User: The target is a bacterial acyltransferase, possibly just one domain of it.

Target sequence: MQYKAGIRKEKENIITAPIIINDFVWINFNAIILKGVTIGEGAIIAAGAVVTKDVPPFTLVGGNPARVIKQLPH

Starting antibody Fv, with heavy (HC) and light (LC) chains each numbered sequentially: VH: EVQLVESGGGLVQPGGSLRLSCAASGFTFSSYAMHWVRQAPGQGLEWVAYIYIKSGSTSYADSVKGRFTISADTSKNTAYLQMNSLRAEDTAVYYCARALGGSRRPPLAVSLAYWGQGTLVTVSS VL: DIQMTQSPSSLSASVGDRVTITCRASQSIATFVAWYQQKPGKAPKLLIYSASRLASGVPSRFSGSRSGTDFTLTISSLQPEDFATYYCQQFDFLTDVATFGQGTKVEIK

A model of the two together, with the target as the first chain:
Amino acid sequence: MQYKAGIRKEKENIITAPIIINDFVWINFNAIILKGVTIGEGAIIAAGAVVTKDVPPFTLVGGNPARVIKQLPH
Amino acid sequence: EVQLVESGGGLVQPGGSLRLSCAASGFTFSSYAMHWVRQAPGQGLEWVAYIYIKSGSTSYADSVKGRFTISADTSKNTAYLQMNSLRAEDTAVYYCARALGGSRRPPLAVSLAYWGQGTLVTVSS
Amino acid sequence: DIQMTQSPSSLSASVGDRVTITCRASQSIATFVAWYQQKPGKAPKLLIYSASRLASGVPSRFSGSRSGTDFTLTISSLQPEDFATYYCQQFDFLTDVATFGQGTKVEIK
């Protein structure tokens, strides 16, 4: 990925976007969290999930792309 | 000091009912999850049920679903386990346990930091 | 339900030995793991939560780790007071069900 020729111009256009992970989040193994995503308090990221959008608080998400599986009691 | 004191165990015939109590002190009761875990004589630990005190959300092991009900009374700082249709295989020491946290801290709500002394339930003819 | 297969069922070791106990989850999608120590006649004591975090007041010779669906409790230098039975416990946020492993009895030579 880092040497793909098709991204030459995109280096100048790359927007740095932090990943924000709030308190009491559990991230299972092999999860991928894309830049600019905020993970809400008490969220759970299932194993192998690819998180492309913000995750609401107290939510279990999974899959690629990650989707809401269920709301957690809070 | 966190304290959990179970009571209500005893001898009961198959098909009978019993209510266990877990009197709690030393912490803000409504902020935590409470669990029941049992241990048959000479055997390992078996998780039974939990309750998130604040929300009232509950869950049960398959072995007790439909027969056992966990509840809490915040005015008395006490959790309960109502056990109906008891069977010989329900014979065990029953522990109540407080998690590290409640429903607002999911990873802490399922880690059992404080345990009572246990109360023995014997189901026998 | 997720099955927790704990191994070994028992072991015997000398003071100072490194001891490793393993639990394997049959699946791990949204699973948390904790480890407990239980001495005869006593309630269990929490050692490790969230797979690798040391509980308050637990000696640093205890550690936990995870590799995929395999969870490991390690005692880096076994002490006489570590004679006990050890249990792993998982919780599955998908099903809201916990299960314990079968236990590992650690005997000190």

Reply: Every structure and effect on binding here is a computational judgment from a prediction model, not a measurement.

User: The first trial is HC Y52K/R104H. Tyr52 in CDR-H2 rests on target Pro73, and Arg104 in CDR-H3 on target Phe58. What happens?

Reply: The pair is predicted to bind worse, so the starting design stays. No reliable pose emerges. Losing either packing contact could matter, but the two changes cannot be separated.

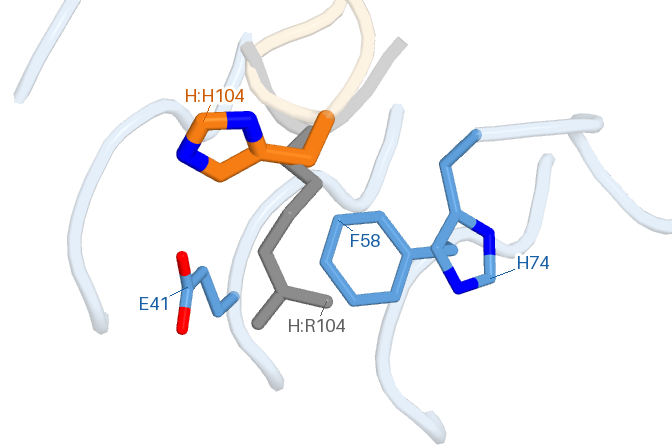
HC R104H near target Glu41, Phe58 and His74, with the old side chain gray, the new one orange and target residues blue. These views use one predicted model apiece and draw its polar contacts as dashes; a bond that most other predictions lack is treated as absent in the text.

User: What about LC D96Y? This CDR-L3 aspartate forms a salt bridge with target Lys70.

Reply: The modelled interaction gets weaker, and the change is dropped. The binder's placement is uncertain, but neutral tyrosine cannot supply the charge that paired with the lysine, a likely cause.

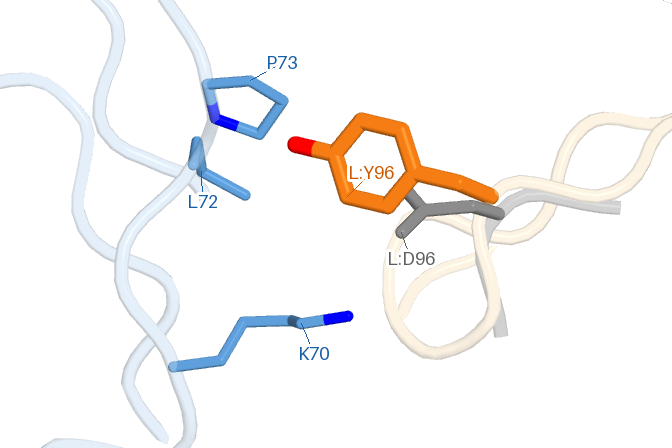
LC D96Y with target Lys70, Leu72 and Pro73.

User: LC Ser50 in CDR-L2 touches target Trp26. How does S50Y fare?

Reply: Predicted binding is about the same, so serine stays. Tyr50 also touches Trp26, while LC Thr69 replaces LC Arg66 against target Phe29. The larger ring apparently adds little.

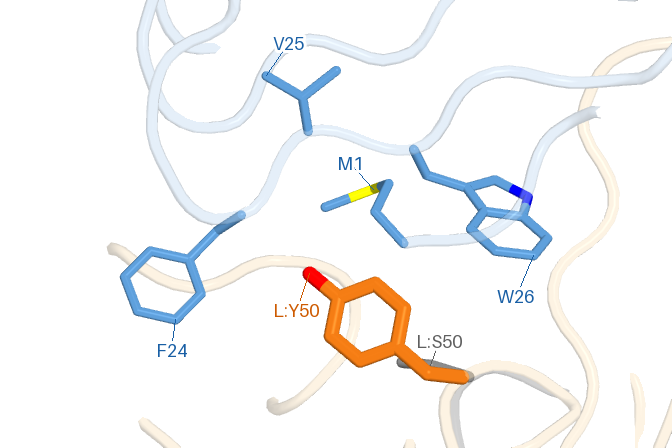
LC S50Y with target Met1, Phe24, Val25 and Trp26, the old binder laid onto the new pose.

User: And HC Y52F alone, where the tyrosine lies against target Pro73?

Reply: The modelled interaction is essentially unchanged, and tyrosine is retained. Phe52 still meets Pro73, though some contacts shift elsewhere. The hydroxyl seems dispensable.

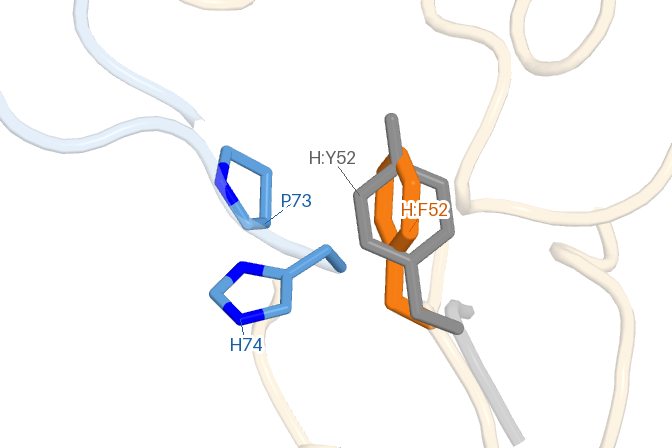
HC Y52F beside target Pro73 and His74.

User: HC Pro106 in CDR-H3 sits against target Gly42 and Phe58. What does P106D do?

Reply: It is predicted to bind worse and is set aside. With no dependable pose, the reason is tentative: aspartate brings charge to a largely nonpolar patch and removes proline's restraint on the loop.

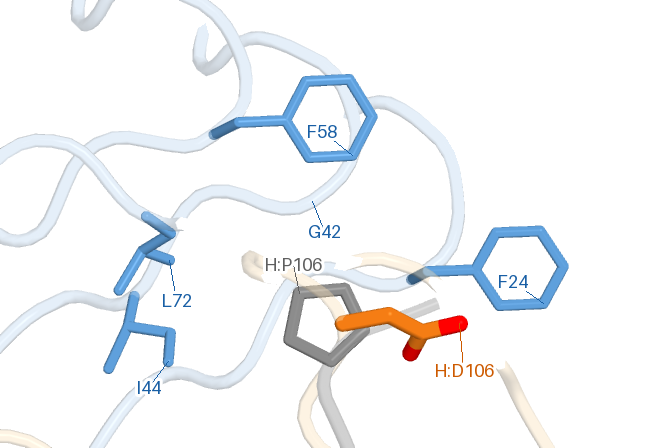
HC P106D with target Phe24, Gly42, Ile44, Phe58 and Leu72, the variant laid onto the earlier design's pose.

User: Next is LC F32P in CDR-L1, where the phenylalanine only grazes target Trp26.

Reply: The modelled interaction gets stronger, making this the best design so far. Pro32 packs against Trp26, as does HC Pro107, which leaves target Phe24. HC Pro106 moves from target Phe58 to Ile44. LC Ile29 gains target Ala46, while LC Ala30 loses target Leu60. A compact ring may let both chains settle around the tryptophan.

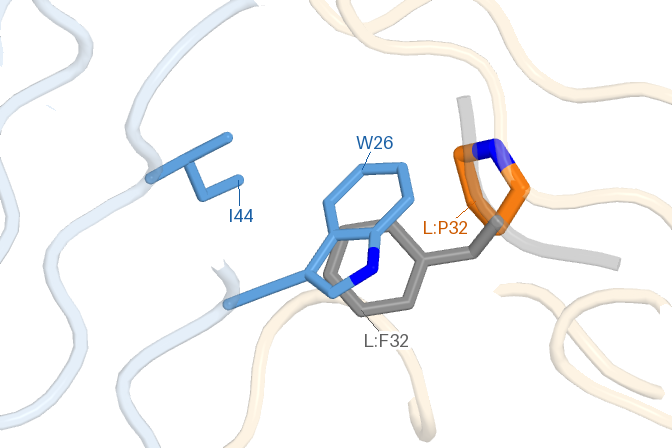
LC F32P with target Trp26 and Ile44.

User: With that in place, how about LC D96W, replacing the salt-bridge partner of target Lys70?

Reply: Predicted binding is far worse, so Asp96 stays. No trustworthy pose is found. Both aromatic replacements remove the charge and add bulk, suggesting that a small acidic residue suits this spot.

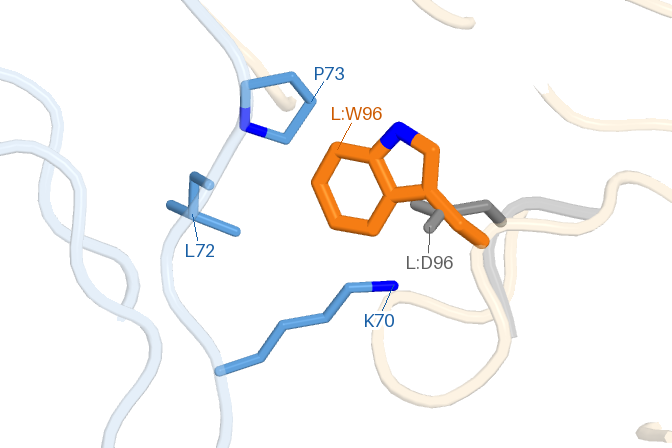
LC D96W with target Lys70, Leu72 and Pro73.

User: Now HC R104G with LC P32L. Arg104 currently forms a salt bridge with target Glu41 and leans on Phe58, while Pro32 touches target Trp26.

Reply: Together they weaken the modelled interaction, and neither is kept. Leu32 still meets Trp26, but Gly104 hardly reaches the target, and LC Phe93 loses its contact with Trp26. The missing salt bridge is a plausible cause, though either change could be responsible.

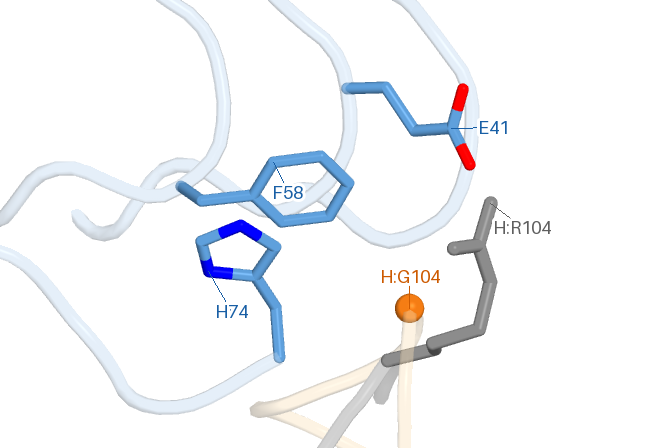
HC R104G with target Glu41, Phe58 and His74.

User: What of LC I29F? This CDR-L1 isoleucine contacts target Ala46 and makes a backbone-to-backbone hydrogen bond with Ala47.

Reply: It is predicted to bind better and becomes the best design so far. LC Phe29 keeps both contacts and reaches target Ile69, which LC Leu94 releases. LC Ser28 also gains a contact with target Phe29. The ring probably covers more nonpolar surface without disturbing the backbone bond.

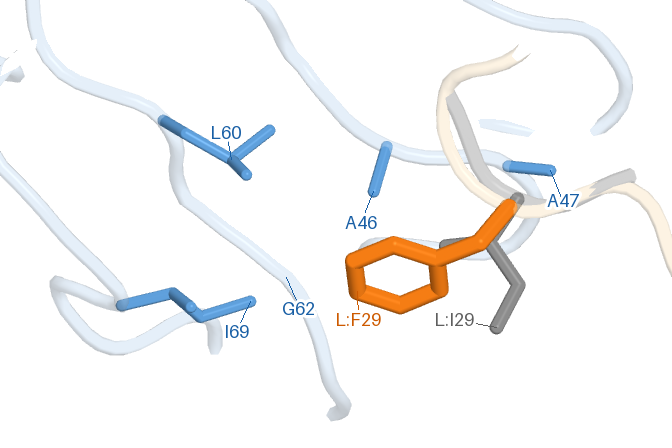
LC I29F with target Ala46, Ala47, Leu60, Gly62 and Ile69.

User: Nearby, LC Thr31 only brushes target Trp26 and Asn28. What comes of T31F?

Reply: The modelled interaction gets much weaker, so threonine remains. Phe31 makes no closer contact, and LC Ser28 loses target Phe29. The contacts do not explain so large a drop.

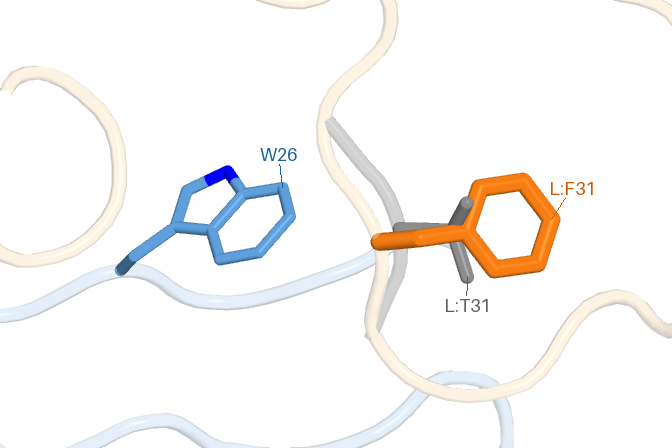
LC T31F beside target Trp26.

User: LC Ser28, also in CDR-L1, lies against target Phe29. How does S28E do?

Reply: This variant is predicted to bind far worse and is discarded. Glu28 still touches that ring, and a few contacts appear elsewhere, but LC Phe93 loses target Trp26. A charge beside the aromatic ring may be unfavorable, though the contacts leave the cause unclear.

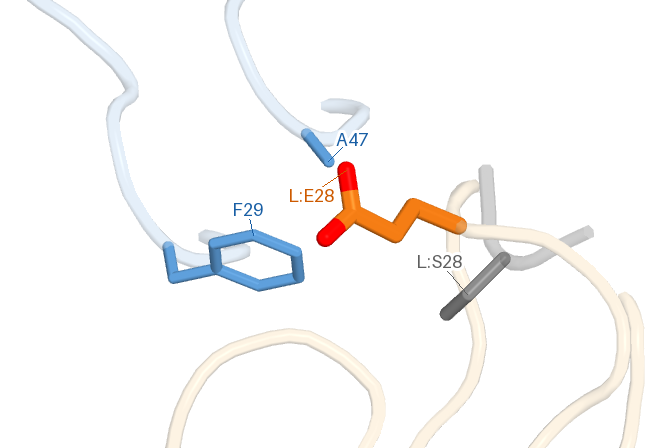
LC S28E with target Phe29 and Ala47.

User: And LC F29W? The phenylalanine covers target Ala46 and Ile69, and its backbone bonds to Ala47.

Reply: Predicted binding gets worse, and phenylalanine stays. Trp29 keeps both packing contacts but loses the hydrogen bond. The bigger ring may push the backbone out of position.

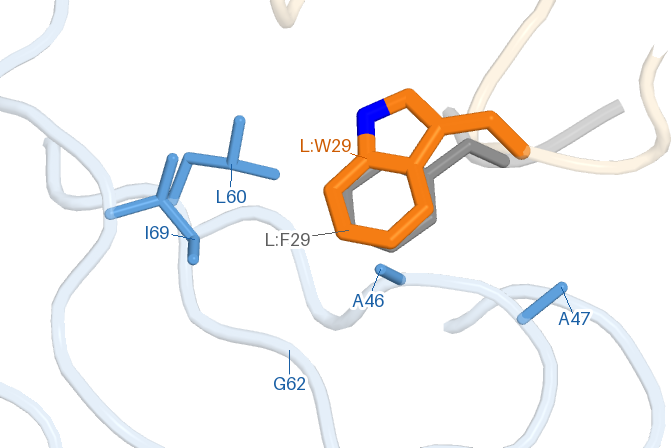
LC F29W with target Ala46, Ala47, Leu60, Gly62 and Ile69.

User: LC Phe93 in CDR-L3 packs against target Trp26 and Ile44, with a backbone hydrogen bond to Lys70. What about F93L?

Reply: The modelled interaction is much weaker, so the change is dropped. Leu93 keeps those contacts and adds target Leu60. However, HC Arg104 loses target Phe58, HC Pro106 loses target Gly42, and LC Ser28 loses target Phe29. The flat ring may help seat the whole interface.

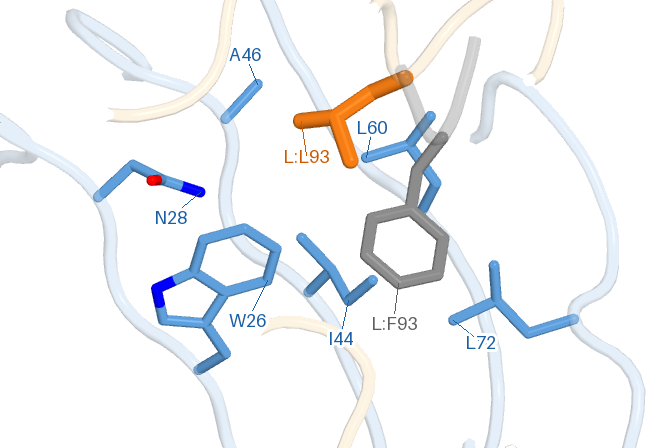
LC F93L with target Trp26, Asn28, Ile44, Ala46, Leu60 and Leu72.

User: Next, HC R105N with LC S28T. Arg105 in CDR-H3 touches target Phe24, and Ser28 touches target Phe29.

Reply: The combination is predicted to bind far better and is now the best design so far. Both new residues keep those partners, while HC Tyr52 gains target His74 and HC Arg104 gains target Phe24. Shorter asparagine may make room for Arg104, and threonine's methyl may suit the aromatic ring, but neither change can be credited alone.

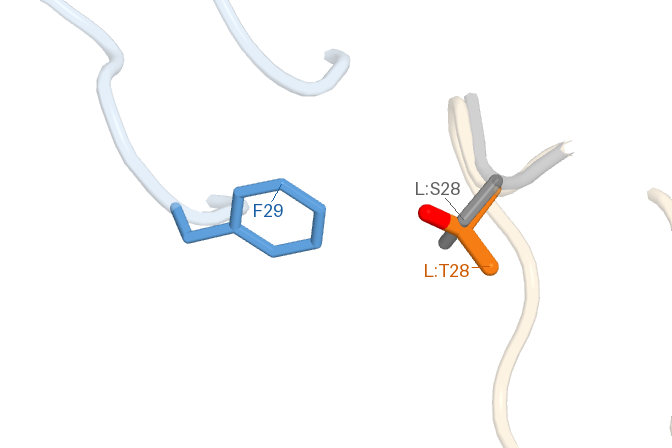
LC S28T against target Phe29.

User: What does LC F93D do, given the phenylalanine's packing with target Trp26 and Ile44 and its backbone bond to Lys70?

Reply: Predicted binding falls sharply, and Phe93 stays. The pose is unreliable, but a charge likely suits this hydrophobic patch poorly. Taken with the leucine result, this points to a need for the aromatic ring.

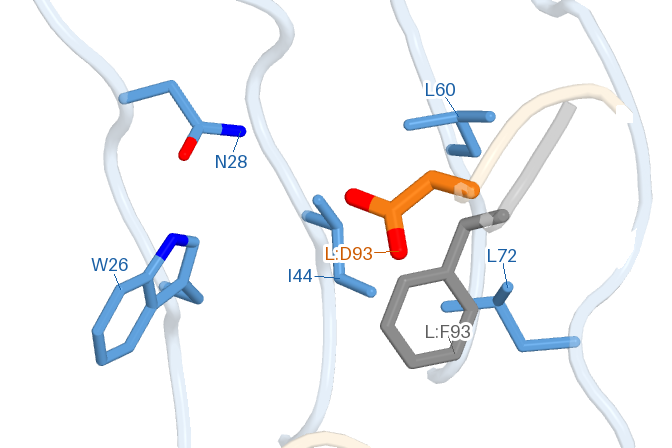
LC F93D with target Trp26, Asn28, Ile44, Leu60 and Leu72.

User: And LC F29S? In the current model, that phenylalanine's one clear contact is its backbone bond to target Ala47.

Reply: The modelled interaction gets weaker, so the change is not kept. Ser29 preserves the bond, but LC Thr28 loses target Phe29. The side chain evidently matters too, perhaps by supporting the loop.

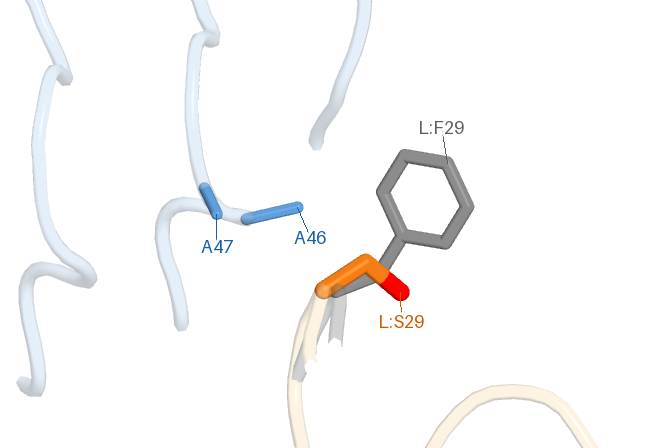
LC F29S with target Ala46 and Ala47.

User: Which design is best overall?

Reply: The one carrying HC R105N and LC S28T/I29F/F32P. It is predicted to bind far better than the start, with a confidently modelled interface.

Its sequence: VH: EVQLVESGGGLVQPGGSLRLSCAASGFTFSSYAMHWVRQAPGQGLEWVAYIYIKSGSTSYADSVKGRFTISADTSKNTAYLQMNSLRAEDTAVYYCARALGGSRNPPLAVSLAYWGQGTLVTVSS VL: DIQMTQSPSSLSASVGDRVTITCRASQTFATPVAWYQQKPGKAPKLLIYSASRLASGVPSRFSGSRSGTDFTLTISSLQPEDFATYYCQQFDFLTDVATFGQGTKVEIK

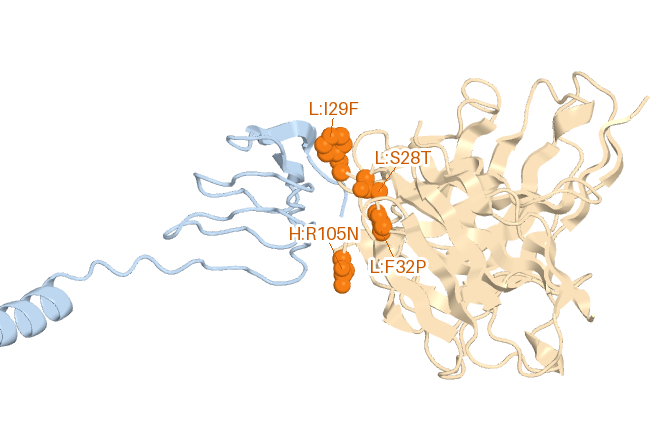
The whole final complex, with the target pale blue, the binder pale orange and side chains that differ from the start as orange spheres.

User: So what does this target want from a binder?

Reply: The predictions favor rings against target Trp26 and Ile44, supplied by LC Phe93, LC Pro32, HC Pro106 and HC Pro107. At LC 29, whose backbone bonds to target Ala47, phenylalanine does better than isoleucine, tryptophan or serine.

They also favor LC Asp96 opposite target Lys70 and, less certainly, HC Arg104 opposite target Glu41. HC Asn105 and LC Thr28, at target Phe24 and Phe29 respectively, are supported as a pair. Either tyrosine or phenylalanine serves at HC 52, against target Pro73.

The predictions argue against acidic residues at LC 28, LC 93 and HC 106, leucine at LC 93, and bulky aromatics at LC 31 and LC 96.